Student: The target is the MPN domain of the UPF0758 protein FN0909 from Fusobacterium nucleatum subsp. nucleatum. Its site combines a helix near the N terminus with a neighbouring loop and strand.

Target sequence: KISNKDILLKYLRNKIGYEEIEKFYVIYLSSSNEVIEFEENSVGTLDRSSVYPREIYKKVINLNAKSIILAHNHPSDNITPSKSDIELTNEIAKGLKNFGALLIEHIIITKNSYFSFLEEGLI

Starting antibody Fv: VH: QVQLQESGPGLVKPSQTLSLTCSFSGFDPSIKGFIDGWIRQPSGKGLEWLAHILENILLFYNPSLKSRLTISKDTSKNQVSLKITSVTAADTAVYFCARGPLNTLVFDSWGQGTLVTVSS VL: DIQMTQSTSSLSASVGDRVTITCRASQSVNNNLNWYQQKPGKAVKLLIYWASNLGSGVPSRFSGSGSGTDYTLTISSLQQEDFATYFCQQDHRIPYTFGQGTKLEIK

Structure prediction before any mutation:
């Protein structure tokens, strides 16, 4: 429910907002906002983990998910999405639509702030 | 200081729906937003997480029980409810409600539990 | 599912003893590990959250440590009121899961 954005932001900040490496968080949802699964994509090492849209699509299909929420942190505390963040988000949103699912939000979360792709009209 | 109280039927017959309600009192009104959940414990056994709800935004269910569980929150009554359909003797347990603040997402307040026995 | 294993199901100790209870996860839980105390007929009490943080109102004789898959609850000087069952619990992934419990019996 979009009216509770602040609550969702606090939830996401606690999940990944304080991490020292970049991590991606994917929440897979049913049509009634049941969390079917959530997963953390991180290397746990020095390297940034890669997010593969096809693996997200596979899970959406296998879980029969209606929508997803994406989140990732920027350890630098800079909320500006990178070119890669924007390109990845657009690719995932477009692909999900082809499977009858929706990317309803992508949040960049930091210790002190956030950036919402939905609020900024990028999705 | 925060008090949680489970309310349930005590005895339920097999195949019926078990309904549980959690009531909350003693809150610090400055705390905004919670996770509220249900955990059960069959006699002499360990704890099993059933479900929780992040306010009215996100619902989390134990996948092994998901088809039988419904969690809901009534904000006007400050109550959280759990329904379990098609109960069997395996659902006999003490049922706890629990609450956690958003700044930790950890269940730091629990009720004392209510025993539900499923028996014909 | 992440399986939480407490290798000791029952442990006997005397008042004043240092007690250590261990918990192993089947995969890393990234310090998303909590410890709870349960006494019969009482509400479950949070002792330790995020592996090492002391819960509100919890005596300083309790401490938690560990990382990755291996975690420990320590009671530095056992008191009469510490007779209880202790559970570890992970909230890293759903389903949230608990260890089977370690019952601490006072000699």
């Amino acid at each position: 429910k979009i009216s509770n954005k602040d609550i969702l932001l606090k939830y996401l900040r606690n999940k990944i907002g304080y991490e020292e490496i970049e991590k991606f968080y994917v929440i897979y949802l049913s049509s009634s906002n049941e969390v079917i699964e959530f997963e953390e994509n991180s290397v746990g090492t020095l390297d940034r983990s890669s997010v593969y849209p096809r693996e997200i699509y596979k899970k959406v299909i296998n879980l029969n998910a209606k929508s997803i929420i994406l989140a990732h942190n920027h350890p630098s505390d800079n909320i500006t999405p990178s070119k890669s963040d924007i390109e990845l988000t657009n690719e995932i949103a477009k692909g999900l639509k082809n499977f009858g699912a929706l990317l309803i939000e992508h949040i960049i979360i930091t210790k002190n702030s956030y950036f919402s792709f939905l609020e900024e009209g990028l999705i | 200081q925060v008090q949680l109280q489970e309310s349930g039927p005590g005895l339920v017959k097999p195949s019926q729906t078990l309904s549980l309600t959690c009531s909350f009192s003693g809150f610090d009104p400055s705390i905004k937003g919670f996770i509220d959940g249900w955990i059960r414990q069959p006699s002499g056994k360990g704890l099993e997480w059933l479900a929780h709800i992040l306010e009215n935004i996100l619902l989390f269910y134990n996948p092994s029980l998901k088809s039988r569980l419904t969690i809901s929150k009534d904000t006007s009554k400050n109550q959280v409810s759990l329904k379990i359909t098609s109960v069997t003797a395996a659902d006999t347990a003490v049922y706890f409600c629990a609450r956690g603040p958003l700044n930790t997402l950890v269940f730091d307040s629990w009720g004392q539990g209510t025993l539900v026995t499923v028996s014909s | 599912d992440i399986q939480m294993t407490q290798s000791t199901s029952s442990l006997s100790a005397s008042v004043g003893d240092r007690v250590t209870i261990t918990c192993r996860a089947s995969q890393s839980v990234n310090n998303n590990l909590n410890w709870y105390q349960q006494k019969p007929g009482k509400a479950v009490k949070l002792l330790i959250y995020w592996a090492s943080n002391l819960g509100s109102g919890v005596p300083s004789r309790f401490s938690g440590s560990g990382s990755g898959t291996d975690y420990t609850l320590t009671i530095s000087s056992l008191q009469q009121e510490d007779f209880a069952t202790y559970f570890c619990q992970q909230d890293h992934r759903i389903p949230y899961t608990f260890g089977q419990g370690t019952k601490l019996e006072i000699k």

Tutor: Every structure and binding outcome here is computed, and none is measured. H: and L: mark the antibody's heavy and light chains, each numbered sequentially, and target residues have no prefix. Initially, CDR-H2 lies against the helix at Ile7 and Tyr11 and pairs with the loop backbone at Asn33 and Val35. CDR-H3 follows the helix from Ile7 to Lys15.

Student: What is the expected effect of H:leucine 105 to glutamine?

Tutor: It is expected to diminish binding. In the parent, meaning the best design so far, this CDR-H3 leucine rests against Tyr11, Asn14 and Lys15. The mutant has no reliable pose, but a polar amide plausibly covers that surface less well.

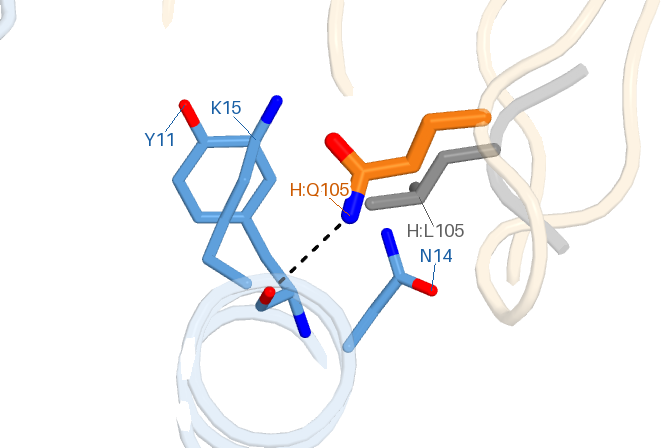
H:leucine 105 to glutamine beside Tyr11, Asn14 and Lys15, with the old side chain gray, the new one orange and target residues blue. Here and below, any dashes link polar atoms that lie close in one sampled model; some don't hold up in repeat predictions, and the text doesn't count them.

Student: Is the H:asparagine 56 to valine mutant a stronger binder?

Tutor: No, it is predicted to be weaker. This CDR-H2 asparagine only grazes Lys1, and the mutant cannot be placed confidently, so the contacts leave the loss unexplained.

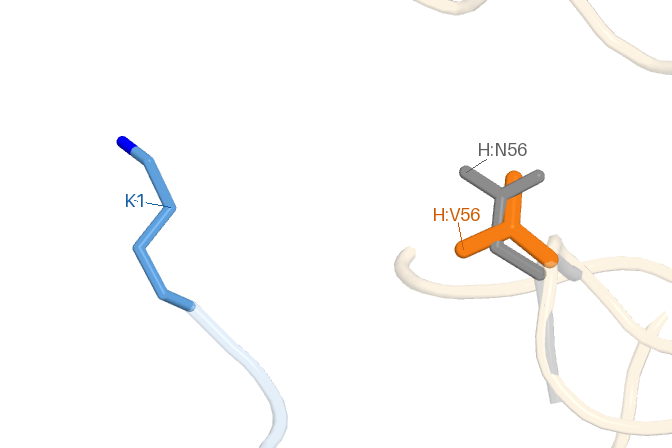
H:asparagine 56 to valine, near Lys1.

Student: Does H:asparagine 56 to tyrosine, with H:leucine 102 to asparagine, make a better binder?

Tutor: No, a worse one by prediction, with an uncertain pose. H:Leu102 in CDR-H3 lies against Ile7 and Lys10, and its backbone hydrogen-bonds to Asn14. Asparagine may sacrifice that nonpolar packing, though either edit could be responsible.

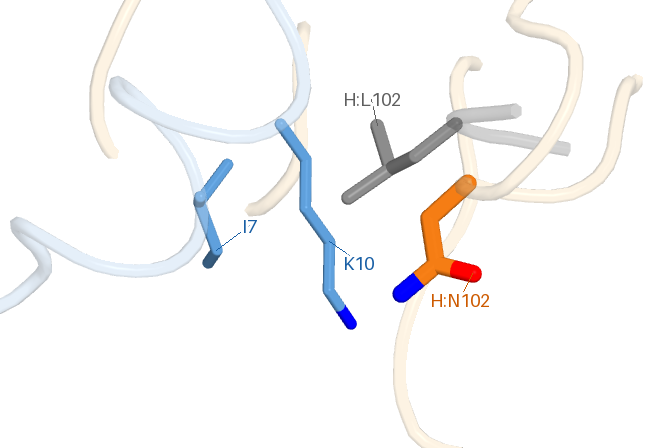
H:leucine 102 to asparagine, beside Ile7 and Lys10.

Student: Does H:leucine 59 to proline, with H:leucine 105 to proline, do anything to binding?

Tutor: Yes, it weakens predicted binding, and no dependable pose emerges. H:Leu59 supplies the backbone hydrogen bonds to Asn33 and Val35. Proline lacks an amide hydrogen and could disrupt that pairing, but losing H:Leu105 from the helix may also matter.

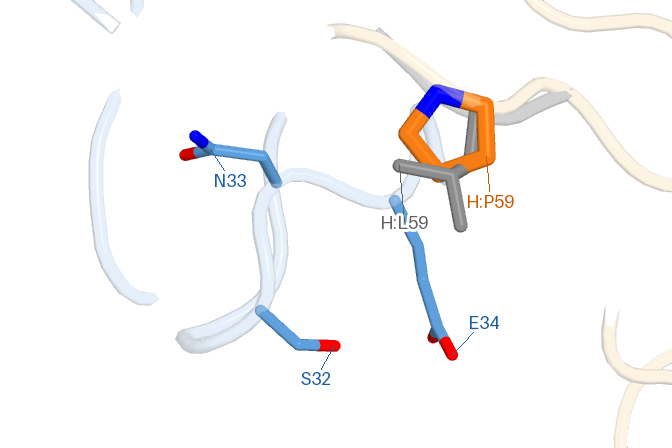
H:leucine 59 to proline, laid onto the parent's pose near Ser32, Asn33 and Glu34.

Student: Characterise the effect of H:phenylalanine 60 to methionine.

Tutor: Unfavourable: modelled binding suffers. The parent's CDR-H2 ring meets Tyr11, Val35 and Phe38. Flexible methionine may be a poor substitute for a flat aromatic face, although its placement is too uncertain to tell.

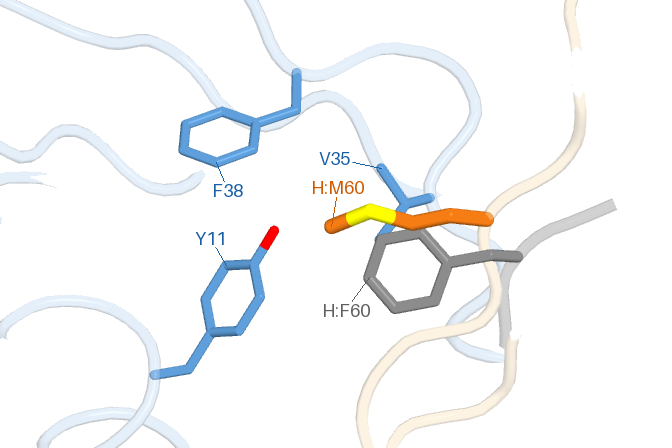
H:phenylalanine 60 to methionine, among Tyr11, Val35 and Phe38.

Student: Say we engineer in L:asparagine 32 to histidine. Gain, loss, or no real change?

Tutor: A large predicted gain, and this mutant becomes the parent. The CDR-L1 asparagine has no steady target contact, whereas histidine leans on Asn14. Its ring probably extends coverage of the helix, even as H:Phe60 loses touch with Phe38.

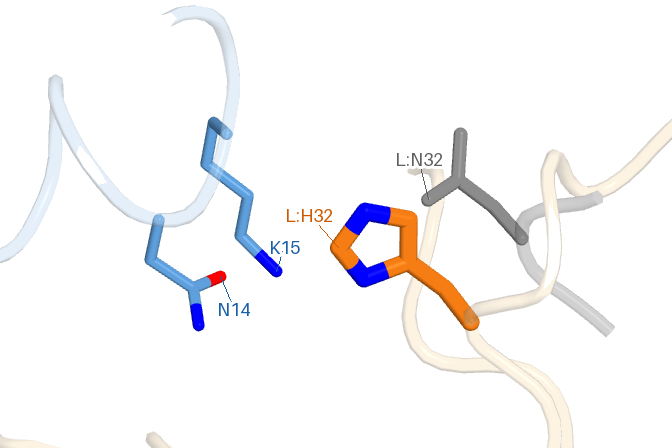
L:asparagine 32 to histidine, beside Asn14 and Lys15.

Student: What is the expected effect of H:glycine 33 to tyrosine with H:asparagine 103 to aspartate?

Tutor: They are expected to enhance binding, and both carry forward. In CDR-H1, glycine only brushes Ile2, while tyrosine hydrogen-bonds to Asn4 and meets Ile7. In CDR-H3, asparagine scarcely reaches Asn14, while negatively charged aspartate forms a salt bridge with Lys10. Added surface and charge pairing could both help, so neither edit gets sole credit.

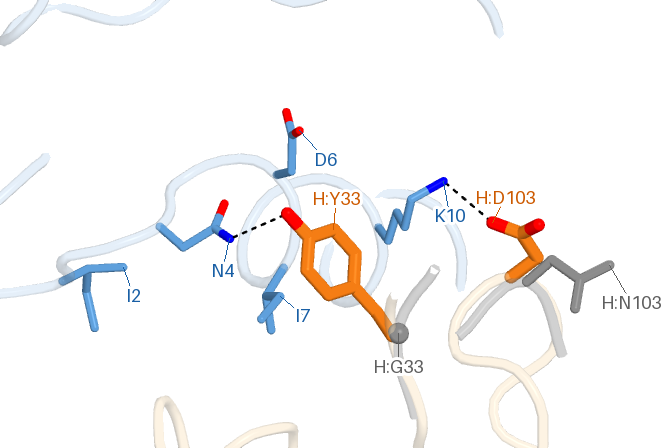
H:glycine 33 to tyrosine and H:asparagine 103 to aspartate, with Ile2, Asn4, Ile7 and Lys10.

Student: Is the H:isoleucine 57 to tryptophan mutant a stronger binder?

Tutor: Yes, it is predicted to be stronger and becomes the parent. This CDR-H2 isoleucine touches Ile2, Asn4 and Ile7, with a backbone hydrogen bond to Asn33. Tryptophan spreads across Asn4, Ile7, Leu8 and Asn33, so its broad ring seems to fill the space between helix and loop. H:Glu55 also gains contact with Ile2, and H:Leu59 now nestles against Asn33.

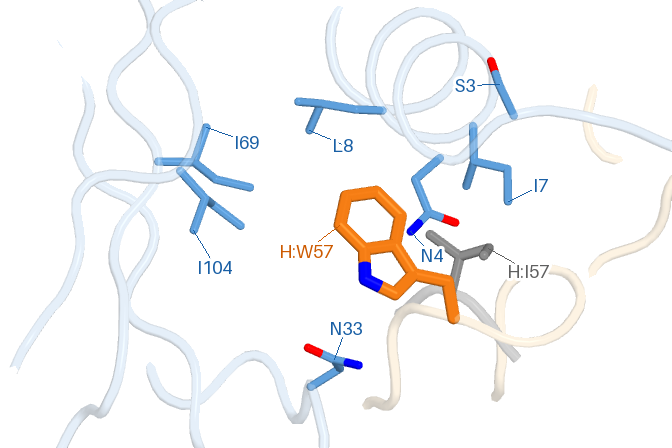
H:isoleucine 57 to tryptophan, among Asn4, Ile7, Leu8 and Asn33.

Student: Does H:phenylalanine 60 to glutamate, with H:leucine 105 to proline, make a better binder?

Tutor: No, a worse one in the predictions. Glutamate keeps phenylalanine's partners, Tyr11 and Val35, and adds a hydrogen bond to Tyr11. Proline keeps Asn14 but gives up Tyr11, and among other shifts, H:Thr104 loses its backbone hydrogen bond to Asn14. The cost may come from charge on a nonpolar patch, a disturbed CDR-H3, or both.

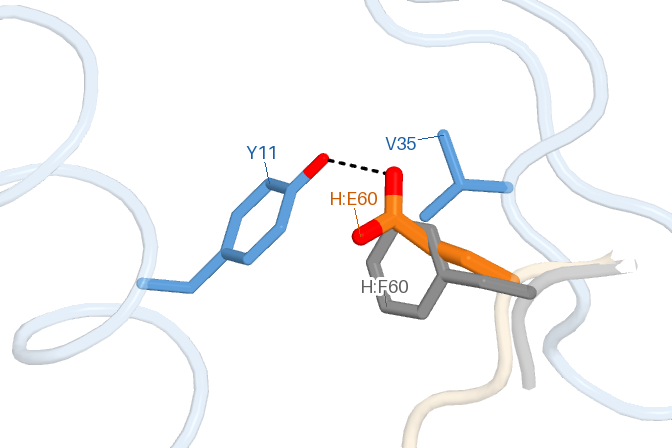
H:phenylalanine 60 to glutamate, beside Tyr11 and Val35.

Student: Does H:leucine 58 to histidine do anything at all?

Tutor: Yes, it greatly weakens computed binding. This CDR-H2 leucine sits against Val35, and the mutant finds no convincing pose. A polar, rigid ring probably suits that hydrophobic spot poorly.

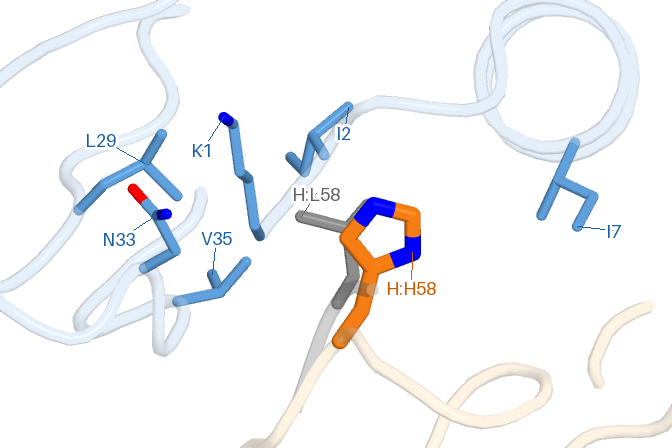
H:leucine 58 to histidine, near Ile7, Leu29, Asn33 and Val35.

Student: Characterise H:leucine 58 to histidine combined with H:leucine 102 to glutamine.

Tutor: Very unfavourable: predicted binding suffers badly, again without a trustworthy pose. The leucines that cover Val35, Ile7 and Lys10 give way to polar residues. Histidine alone already brings a large loss, so glutamine's share is unclear.

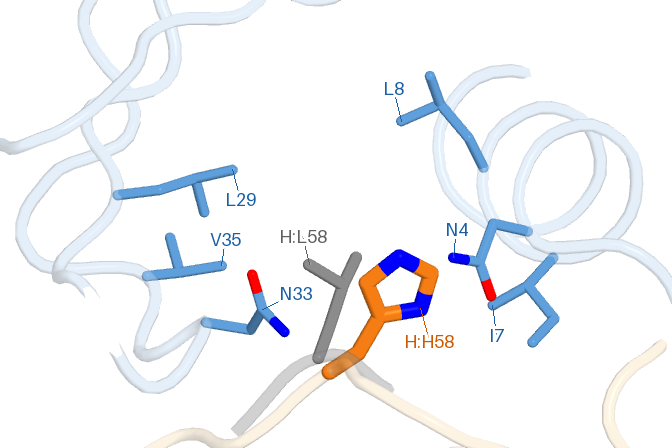
H:leucine 58 to histidine, laid onto the parent's pose near Ile7, Leu8, Leu29 and Val35.

Student: Say we introduce H:tryptophan 57 to isoleucine and H:leucine 105 to proline. Gain, loss, or no real change?

Tutor: A large predicted loss. Isoleucine retains Asn4 and Ile7 but lets go of Leu8 and Asn33. Proline still meets Tyr11 and Asn14, yet the backbone bond from H:Thr104 to Asn14 disappears again. New contacts elsewhere with Ile7 and Tyr11 do not compensate. Isoleucine already ranks below tryptophan here, and proline may add to the cost.

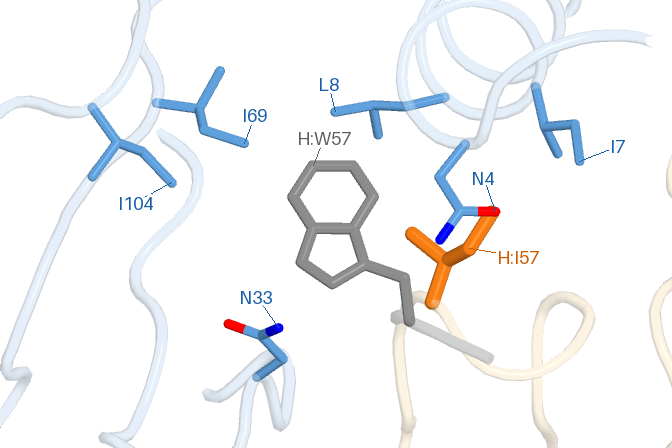
H:tryptophan 57 to isoleucine, among Asn4, Ile7, Leu8 and Asn33.

Student: What should I expect from H:tryptophan 57 to tyrosine with H:threonine 104 to asparagine?

Tutor: Essentially no effect on binding is expected, so the parent stays. Tyrosine misses Leu8 but still spans Asn4, Ile7 and Asn33, suggesting that another aromatic ring can serve. H:Asn104 keeps the hydrogen bond to Asn14, which uses its backbone.

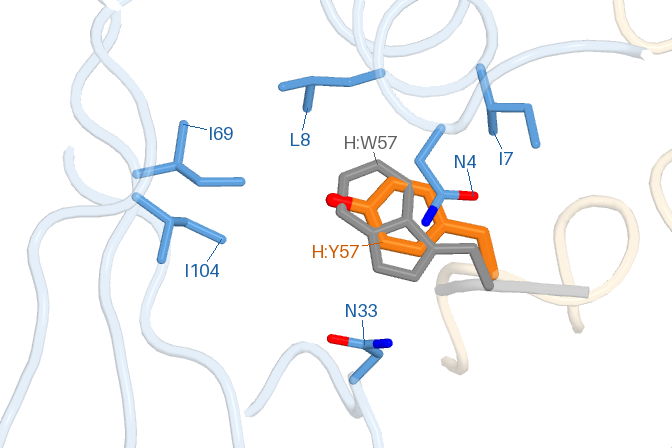
H:tryptophan 57 to tyrosine, among Asn4, Ile7, Leu8 and Asn33.

Student: Is the H:leucine 59 to valine mutant a stronger binder?

Tutor: No, it is predicted to bind about as well, and leucine stays. Valine drops the packing against Asn33 and Glu34 but preserves the backbone pairing with Asn33 and Val35, which seems to matter more. H:Trp57 also picks up a hydrogen bond to Asn33.

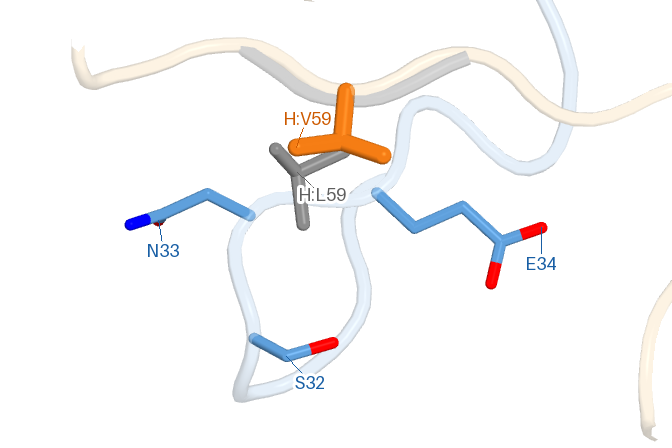
H:leucine 59 to valine, beside Ser32, Asn33 and Glu34.

Student: Does H:tryptophan 57 to leucine make a better binder?

Tutor: No, a far worse one as modelled. Leucine reaches Asn4 and Ile7 but neither Leu8 nor Asn33. H:Glu55 also loses Ile2, and H:Leu59 loses Glu34. Hydrophobicity alone appears insufficient without a ring's breadth.

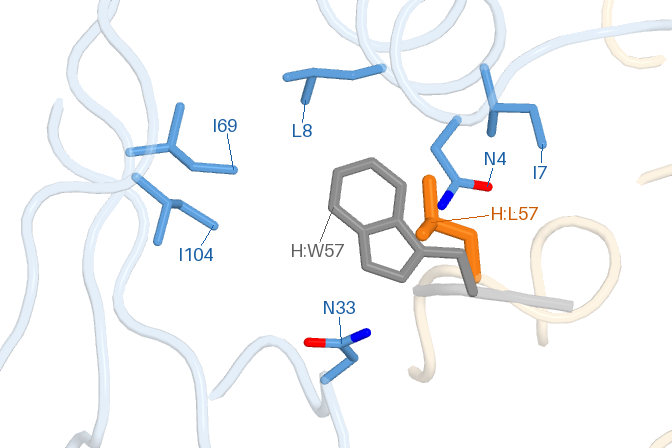
H:tryptophan 57 to leucine, among Asn4, Ile7, Leu8 and Asn33.

Student: Does H:leucine 59 to lysine do anything to binding?

Tutor: Not really, it is predicted to be neutral, and the parent stays. Like valine, lysine gives up leucine's packing against Asn33 and Glu34 while keeping the backbone hydrogen bonds to Asn33 and Val35. The main chain apparently does the work here.

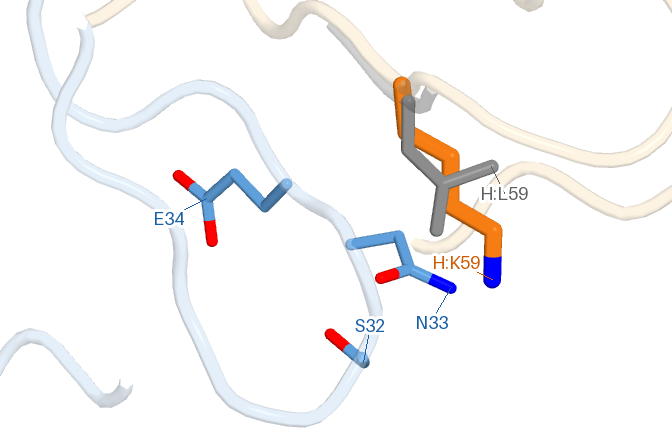
H:leucine 59 to lysine, beside Ser32, Asn33 and Glu34.

Student: Which design comes out best overall?

Tutor: The one carrying L:His32, H:Tyr33, H:Asp103 and H:Trp57. Its predicted binding is far better than the start's, and its interface is modelled with confidence. In this complex, H:Tyr33 lies against Lys1 and Ile2.

Its sequence: VH: QVQLQESGPGLVKPSQTLSLTCSFSGFDPSIKYFIDGWIRQPSGKGLEWLAHILENWLLFYNPSLKSRLTISKDTSKNQVSLKITSVTAADTAVYFCARGPLDTLVFDSWGQGTLVTVSS VL: DIQMTQSTSSLSASVGDRVTITCRASQSVNNHLNWYQQKPGKAVKLLIYWASNLGSGVPSRFSGSGSGTDYTLTISSLQQEDFATYFCQQDHRIPYTFGQGTKLEIK

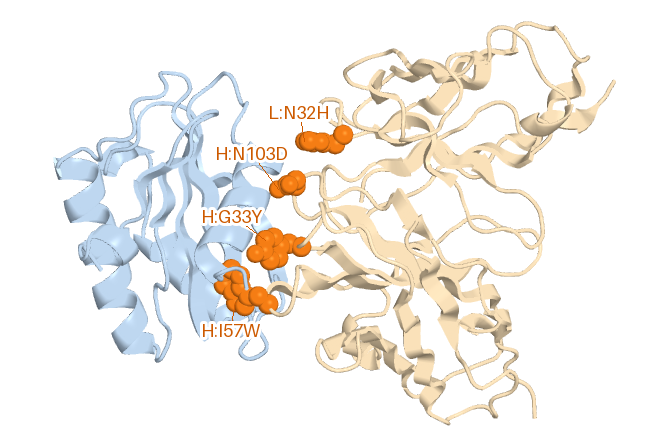
The whole final complex, with the target pale blue, the binder pale orange and side chains that differ from the start as orange spheres.

Student: What does this target want from a binder?

Tutor: The predictions favor a broad aromatic at H:57 between helix and loop, leucine at H:58 against Val35, phenylalanine at H:60 against Tyr11 and Val35, and leucine at H:105 over Tyr11 and Asn14. They strongly favor histidine over asparagine at L:32. H:Tyr33 and the Lys10 partner H:Asp103 are supported as a pair, and the case for H:Leu102 likewise rests on combined edits. H:59 accepts varied side chains while its backbone pairs with the loop.

They disfavor aliphatic replacements at H:57, valine at H:56, methionine at H:60, and polar residues such as histidine at H:58 or glutamine at H:105. Proline at H:59 or H:105 appears only alongside other edits, but always in mutants predicted to bind more weakly.